Designing a minibinder against an ArnR1-like winged helix protein

The target is an ArnR1-like winged helix-turn-helix domain-containing protein from Nitrososphaera.

Target sequence: MQKMTAGRRKSKRNKLEIYATILEVIRLGTDRITRISYGVGVPLDRLNVMASDLCSFGLARKMADDEGTRYSITPRGSEFLDTYWKMKGFLEIMGDGEY

Starting binder sequence: EEEEEEEEESEAEIIEAFVALFKEQAKDMDDKEIDELIAALAQLAEKLDKKIKKKKGKDGKGKELAIFIKIIKKMIEAAEPIAKKRKKKKKQ

Every structure and outcome described here comes from computational prediction and scoring of the interface, not from measurement.

What happens when the binder has isoleucine in place of Phe18 and lysine in place of Leu65? Predicted affinity decreases sharply, and the mutant cannot be placed reliably on the target. In the parent sequence, Phe18 on the first helix lies against the target's Phe80, Thr83, Tyr84 and Met87, while Leu65 on the third helix meets its Phe90. Shrinking one hydrophobic anchor and charging another could each do harm. Neither substitution is kept.

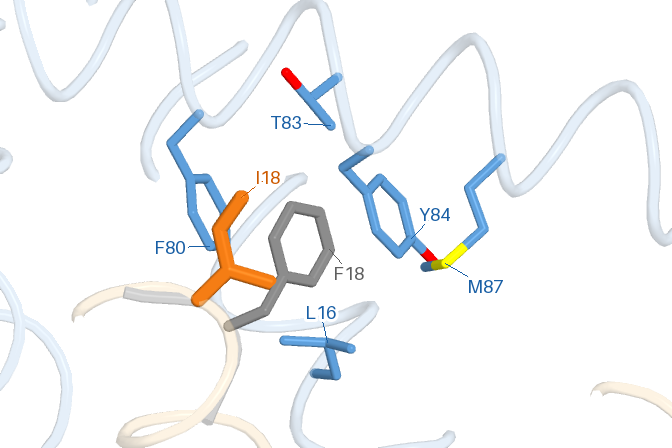
Isoleucine in place of Phe18 near the target's Phe80, Thr83, Tyr84 and Met87, with the old side chain gray, the new one orange and target residues blue. Each close-up shows one of several predicted models, with close polar atoms joined by dashes; some don't hold up in repeat predictions, and the text doesn't count them.

How does the binder fare with arginine in place of Ser10, proline in place of Glu13 and arginine in place of Lys47? Predicted binding is about the same, so the parent sequence stays. Position 10 loses its hydrogen bond to the target's Glu79, and Pro13 still touches the target's Arg76 but cannot form the salt bridge. Arg47 settles against the target's Met94 as the binder's Leu48 leaves it. These shifts may offset one another or simply matter little.

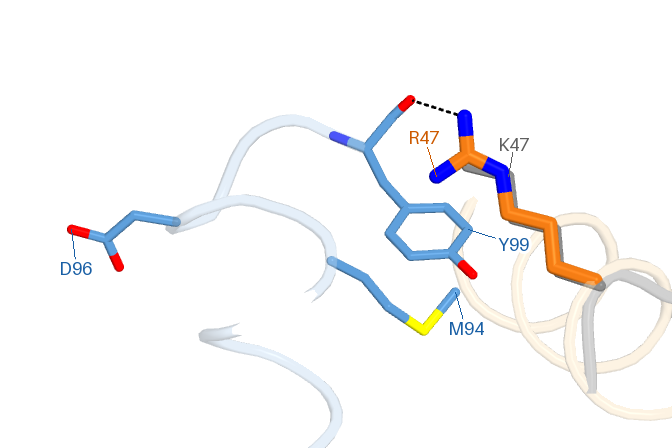
Arginine in place of Lys47, with the target's Met94, Asp96 and Tyr99.

What about threonine in place of Ile14 and leucine in place of Ile69? This mutant is predicted to strengthen binding and becomes the parent sequence. Ile14 rested on the target's Glu79, Phe80 and Thr83, whereas Thr14 keeps only Thr83. Position 69, on the third helix, has no lasting contact either way, and the binder's Lys51 gains one with the target's Phe90. A smaller, more polar side chain may suit this partly polar edge, though neither substitution is tested alone.

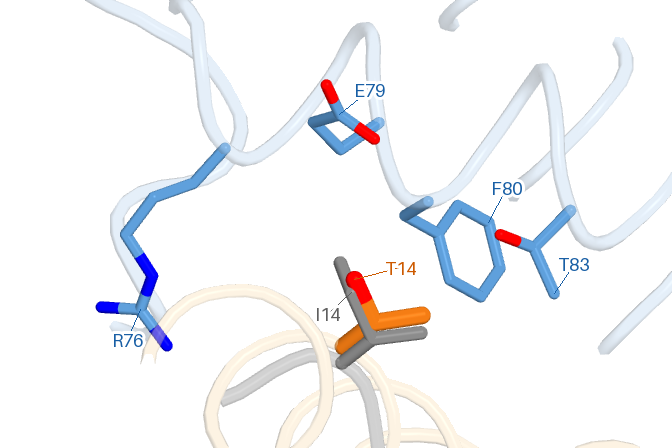
Threonine in place of Ile14, with the target's Arg76, Glu79, Phe80 and Thr83.

Does arginine in place of Lys61 make a difference? The score is essentially unchanged, and the substitution is not adopted here. It preserves the positive charge at a third-helix position where neither side chain engages the target consistently.

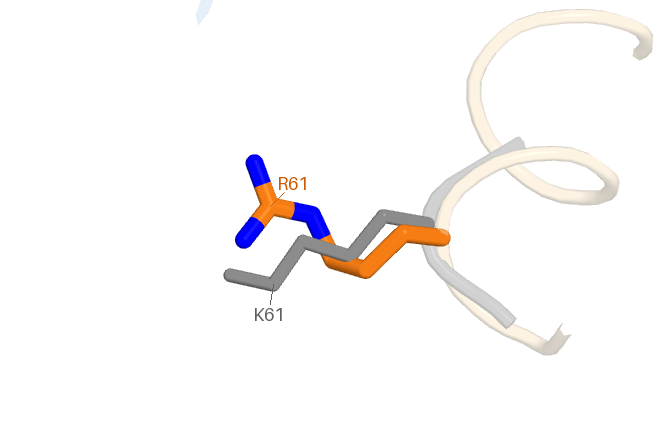
Arginine in place of Lys61, with no target residue close enough to be drawn.

What follows from asparagine in place of Glu16, arginine in place of Phe18 and leucine in place of Glu24? The mutant is far inferior by the score, has no dependable bound structure and is discarded. All three sit on the first helix, where Glu16 had no regular partner and Glu24 lay against the target's Tyr19 and Phe57, near its Asp53. Arg18 is a likely culprit, since it would bring a charge to the largely hydrophobic patch that phenylalanine covered.

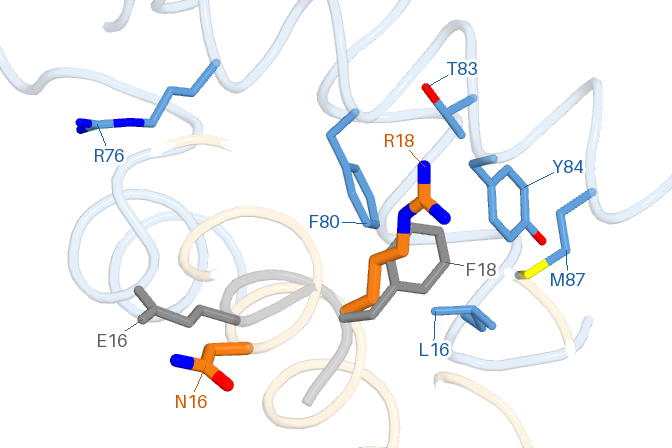
Arginine in place of Phe18 and asparagine in place of Glu16, with the target's Arg76, Phe80, Tyr84 and Met87.

And lysine in place of Glu8, together with arginine in place of Lys61? Predicted affinity holds level, and the parent sequence is retained. Neither position stays in touch with the target before or after, which may be why even a charge reversal on the first helix has so little effect.

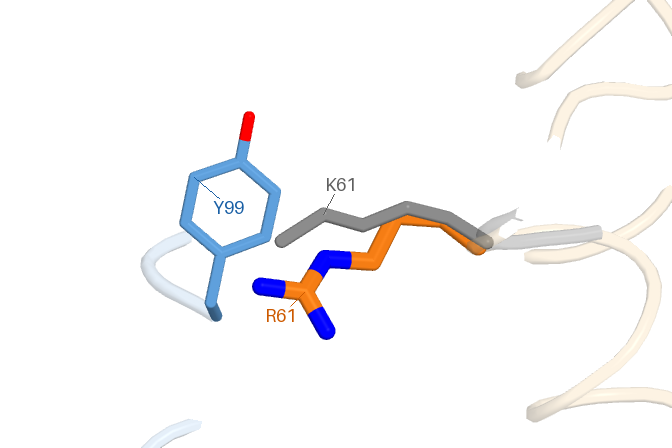
Arginine in place of Lys61, with the target's Tyr99.

What do leucine in place of Ala20, lysine in place of Ala40 and arginine in place of Lys61 do together? They are predicted to boost binding, and all three are carried forward. Leu20 meets the target's Phe57 as alanine did, but offers the ring more hydrophobic surface, and the binder's Glu24 now also reaches the target's Lys15. Lys40, on the second helix, and Arg61 show no persistent contact. Since Arg61 was neutral alone, Leu20 is a plausible source of the gain, although Lys40 cannot be excluded.

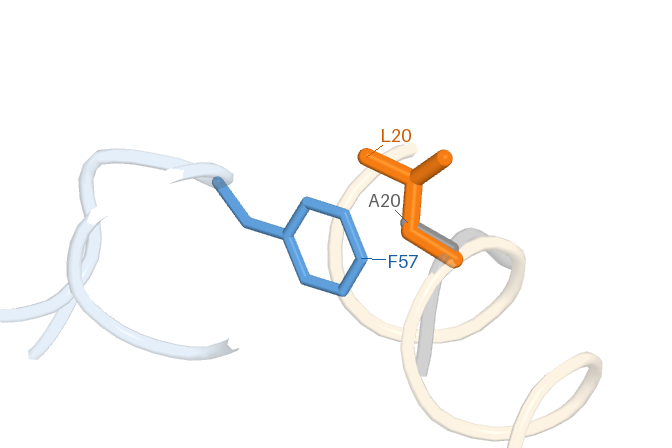
Leucine in place of Ala20, with the target's Phe57.

What is the effect of serine in place of Glu1? Predicted affinity increases, making this mutant the new parent sequence. The substitution removes a negative charge from the binder's acidic N-terminal end, but neither side chain holds on to the target, so the contacts do not explain the result.

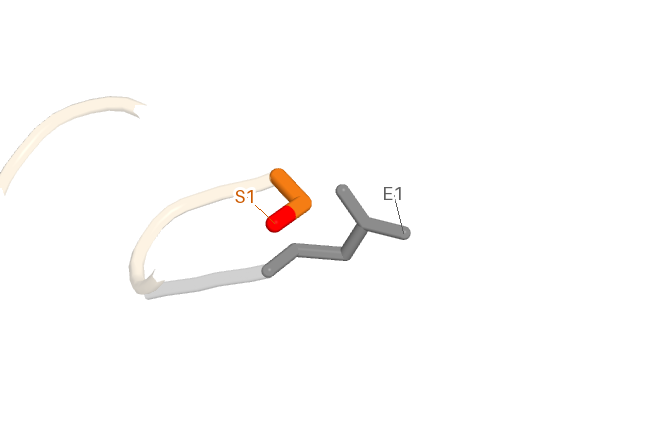
Serine in place of Glu1, with no target residue close enough to be drawn.

How does methionine in place of Phe68 compare? It is predicted to weaken binding, so phenylalanine stays. Both side chains reach from the third helix to the target's Lys86, Met87 and Phe90. With the partners unchanged, the difference probably lies in shape: a broad, rigid ring may fill this space better than a slim, flexible chain.

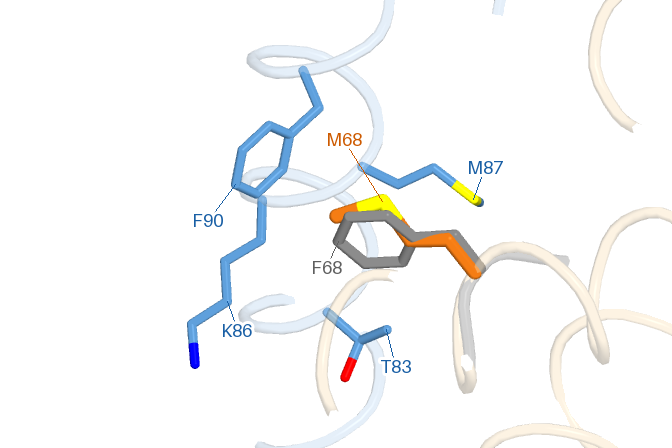
Methionine in place of Phe68, with the target's Thr83, Lys86, Met87 and Phe90.

What comes of asparagine in place of Ser10, tyrosine in place of Leu37 and phenylalanine in place of Leu48? The mutant is inferior by the score and is set aside. Asn10 gives up what had become a faint contact with the target's Glu79. On the second helix, Tyr37 loses leucine's contact with the target's Tyr99, while Phe48 keeps the target's Phe90 and adds Leu91. The loss at Tyr99 may outweigh that addition, or the larger rings may fit awkwardly.

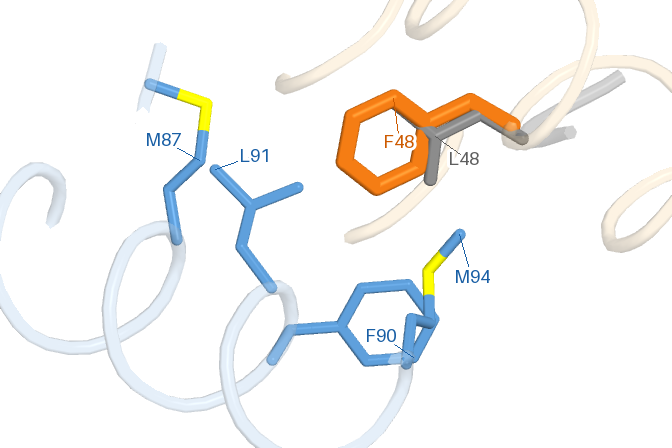
Phenylalanine in place of Leu48, with the target's Met87, Phe90, Leu91 and Met94.

Where do proline in place of Glu13, leucine in place of Ile67 and leucine in place of Ile72 leave the design? There is no clear change in predicted binding, and none is kept. Pro13 again touches the target's Arg76 without a salt bridge. On the third helix, where neither isoleucine had a stable contact, Leu67 grazes the target's Thr83 and Leu72 rests on its Leu91. The new packing may compensate, or the salt bridge may be worth little.

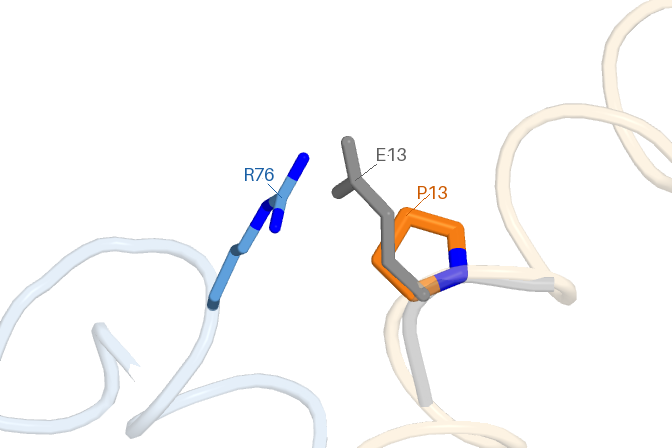
Proline in place of Glu13, with the target's Arg76.

Do valine in place of Lys51 and glutamine in place of Glu64 shift anything? The mutant scores on a par with the parent sequence, which remains. Lys51 lay along the target's Phe90, while the shorter valine only brushes Phe90 and Met94. Neutral Gln64 trades a salt bridge with the target's Lys86 for a light touch. Neither original interaction appears essential.

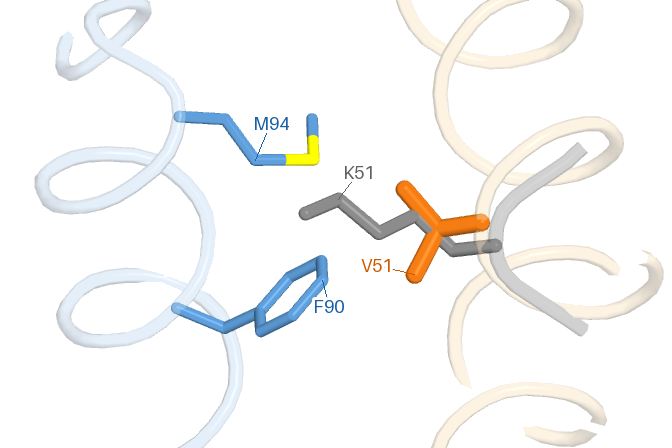
Valine in place of Lys51, with the target's Phe90 and Met94.

What if the binder carries phenylalanine in place of Thr14, tyrosine in place of Phe18 and leucine in place of Lys47? These are predicted to diminish binding greatly, with no trustworthy docked arrangement, and are dropped. In the parent sequence, Thr14 and Phe18 share the target's Thr83, and Lys47 contacts its Met94. A new ring one helical turn from an enlarged residue 18 could crowd the site, but the individual effects cannot be separated.

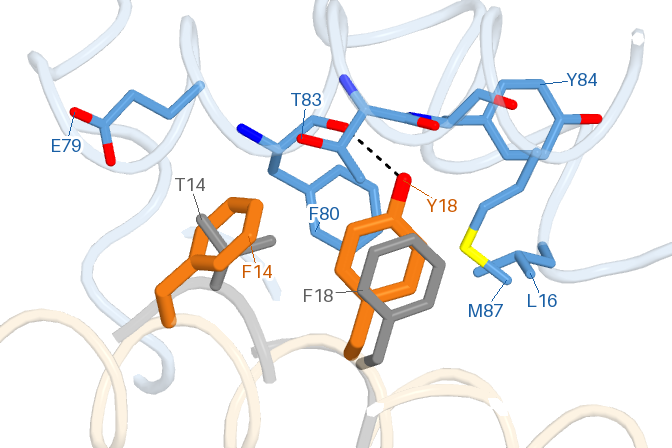
Tyrosine in place of Phe18 and phenylalanine in place of Thr14, with the target's Glu79, Phe80, Thr83, Tyr84 and Met87.

How about isoleucine in place of Phe18 with phenylalanine in place of Met75? Predicted affinity decreases steeply, the binder's placement is uncertain, and the parent sequence stands. Met75, on the third helix, only skimmed the target's Leu16 and Tyr99. Ile18 has now given this result with different companions, suggesting that a short, branched side chain cannot span the target patch from Phe80 to Met87.

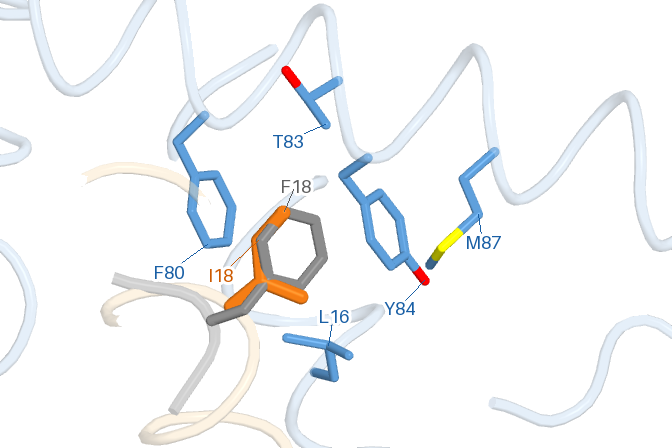
Isoleucine in place of Phe18, with the target's Leu16, Phe80, Thr83, Tyr84 and Met87.

What results from methionine in place of Glu16, alanine in place of Glu24 and asparagine in place of Leu44? The combination is predicted to weaken binding and is not kept. Met16 loses the salt bridge that Glu16 makes with the target's Arg76 in this parent sequence. Ala24 removes a like charge beside the target's Asp53, but lets go of Lys15 and Phe57, keeping only Tyr19. Asn44 retains the target's Leu91 but not Asp96 or Tyr99, and the binder's Gln25 leaves the target's Asn14. Together these losses probably outweigh any relief from repulsion.

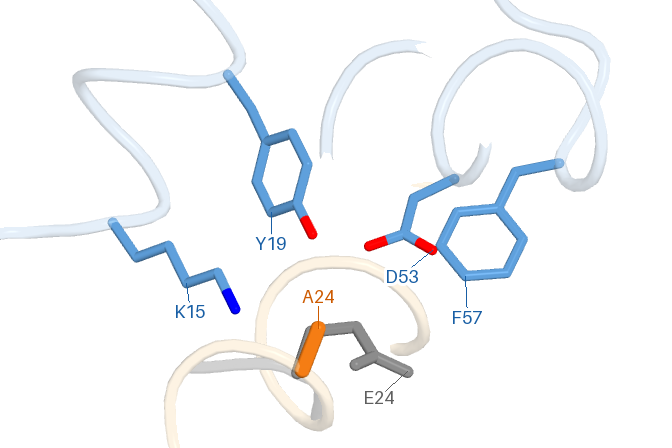
Alanine in place of Glu24, with the target's Lys15, Tyr19, Asp53 and Phe57.

What is the outcome with tyrosine in place of Phe18, glutamate in place of Leu37 and glycine in place of Lys40? By the score, this mutant is markedly inferior, so the parent sequence is kept. Tyr18 preserves phenylalanine's partners, adds the target's Leu16 and hydrogen-bonds to the backbone of its Phe80 and Tyr84. However, Glu37 loses the target's Tyr99, and Gly40 loses the contact Lys40 now has with its Asp96. The binder's Glu16 salt bridge also goes, as do the contacts of its Glu24 with the target's Tyr19 and its Ile71 with Met87. The hydroxyl may displace the binder, or glycine may loosen the second helix.

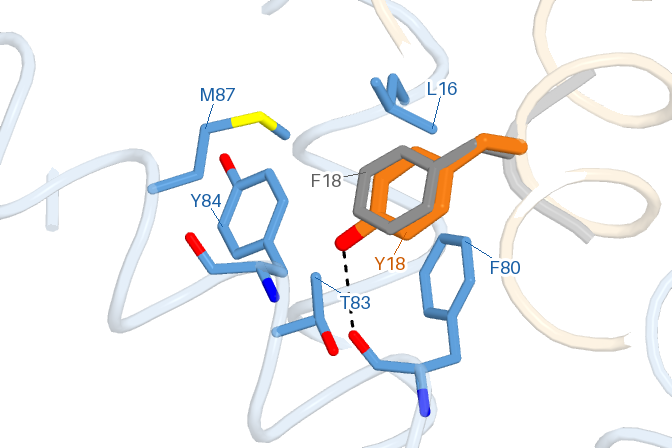
Tyrosine in place of Phe18, with the target's Leu16, Phe80, Thr83, Tyr84 and Met87.

Which design is best overall? It is the one carrying Ser1, Thr14, Leu20, Lys40, Arg61 and Leu69, which is far superior to the start by the score and has a confidently predicted interface.

Final binder sequence: SEEEEEEEESEAETIEAFVLLFKEQAKDMDDKEIDELIAKLAQLAEKLDKKIKKKKGKDGRGKELAIFLKIIKKMIEAAEPIAKKRKKKKKQ

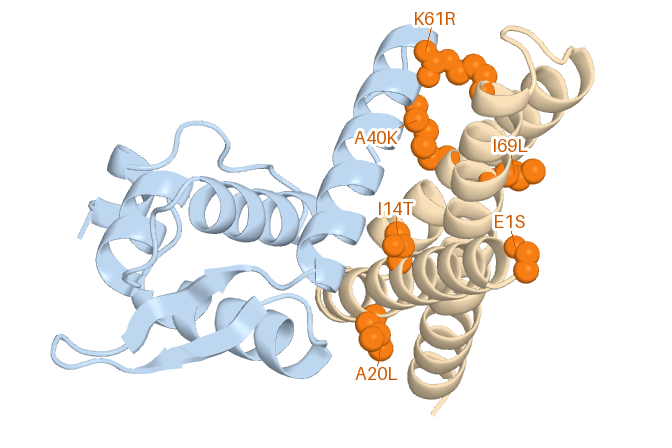
The whole final complex, with the target pale blue, the binder pale orange and side chains that differ from the start as orange spheres.

What does this target want from a binder? The predictions favor hydrophobic coverage of its helices, led by the binder's Phe18 against the target's Phe80, Thr83, Tyr84 and Met87. Every mutant with isoleucine, arginine or tyrosine there scores far lower, though each has other substitutions too. The binder's Leu21, never varied, sits among the target's Leu16, Tyr19, Leu54, Phe57, Leu59 and Phe80. Nearby, the best design has a small threonine at 14 and a leucine at 20 against the target's Phe57.

On the other helices, the predictions favor phenylalanine over methionine at 68, beside the target's Met87 and Phe90. They also favor retaining the binder's Leu37 and Leu44 toward the target's Tyr99, and its Leu48 and Leu65 toward Phe90, though this evidence comes from combined substitutions.

At the rim, the binder's Glu13 and Glu64 salt bridges seem negotiable. Its Glu16 and Asp28 pair with the target's Arg76 and Lys15, and its long Glu24 side chain is probably worth keeping despite the nearby like charge. The predictions argue against replacing Phe18 or Phe68, putting polar groups on the hydrophobic anchors, and assuming that extra contacts at one position make a better design.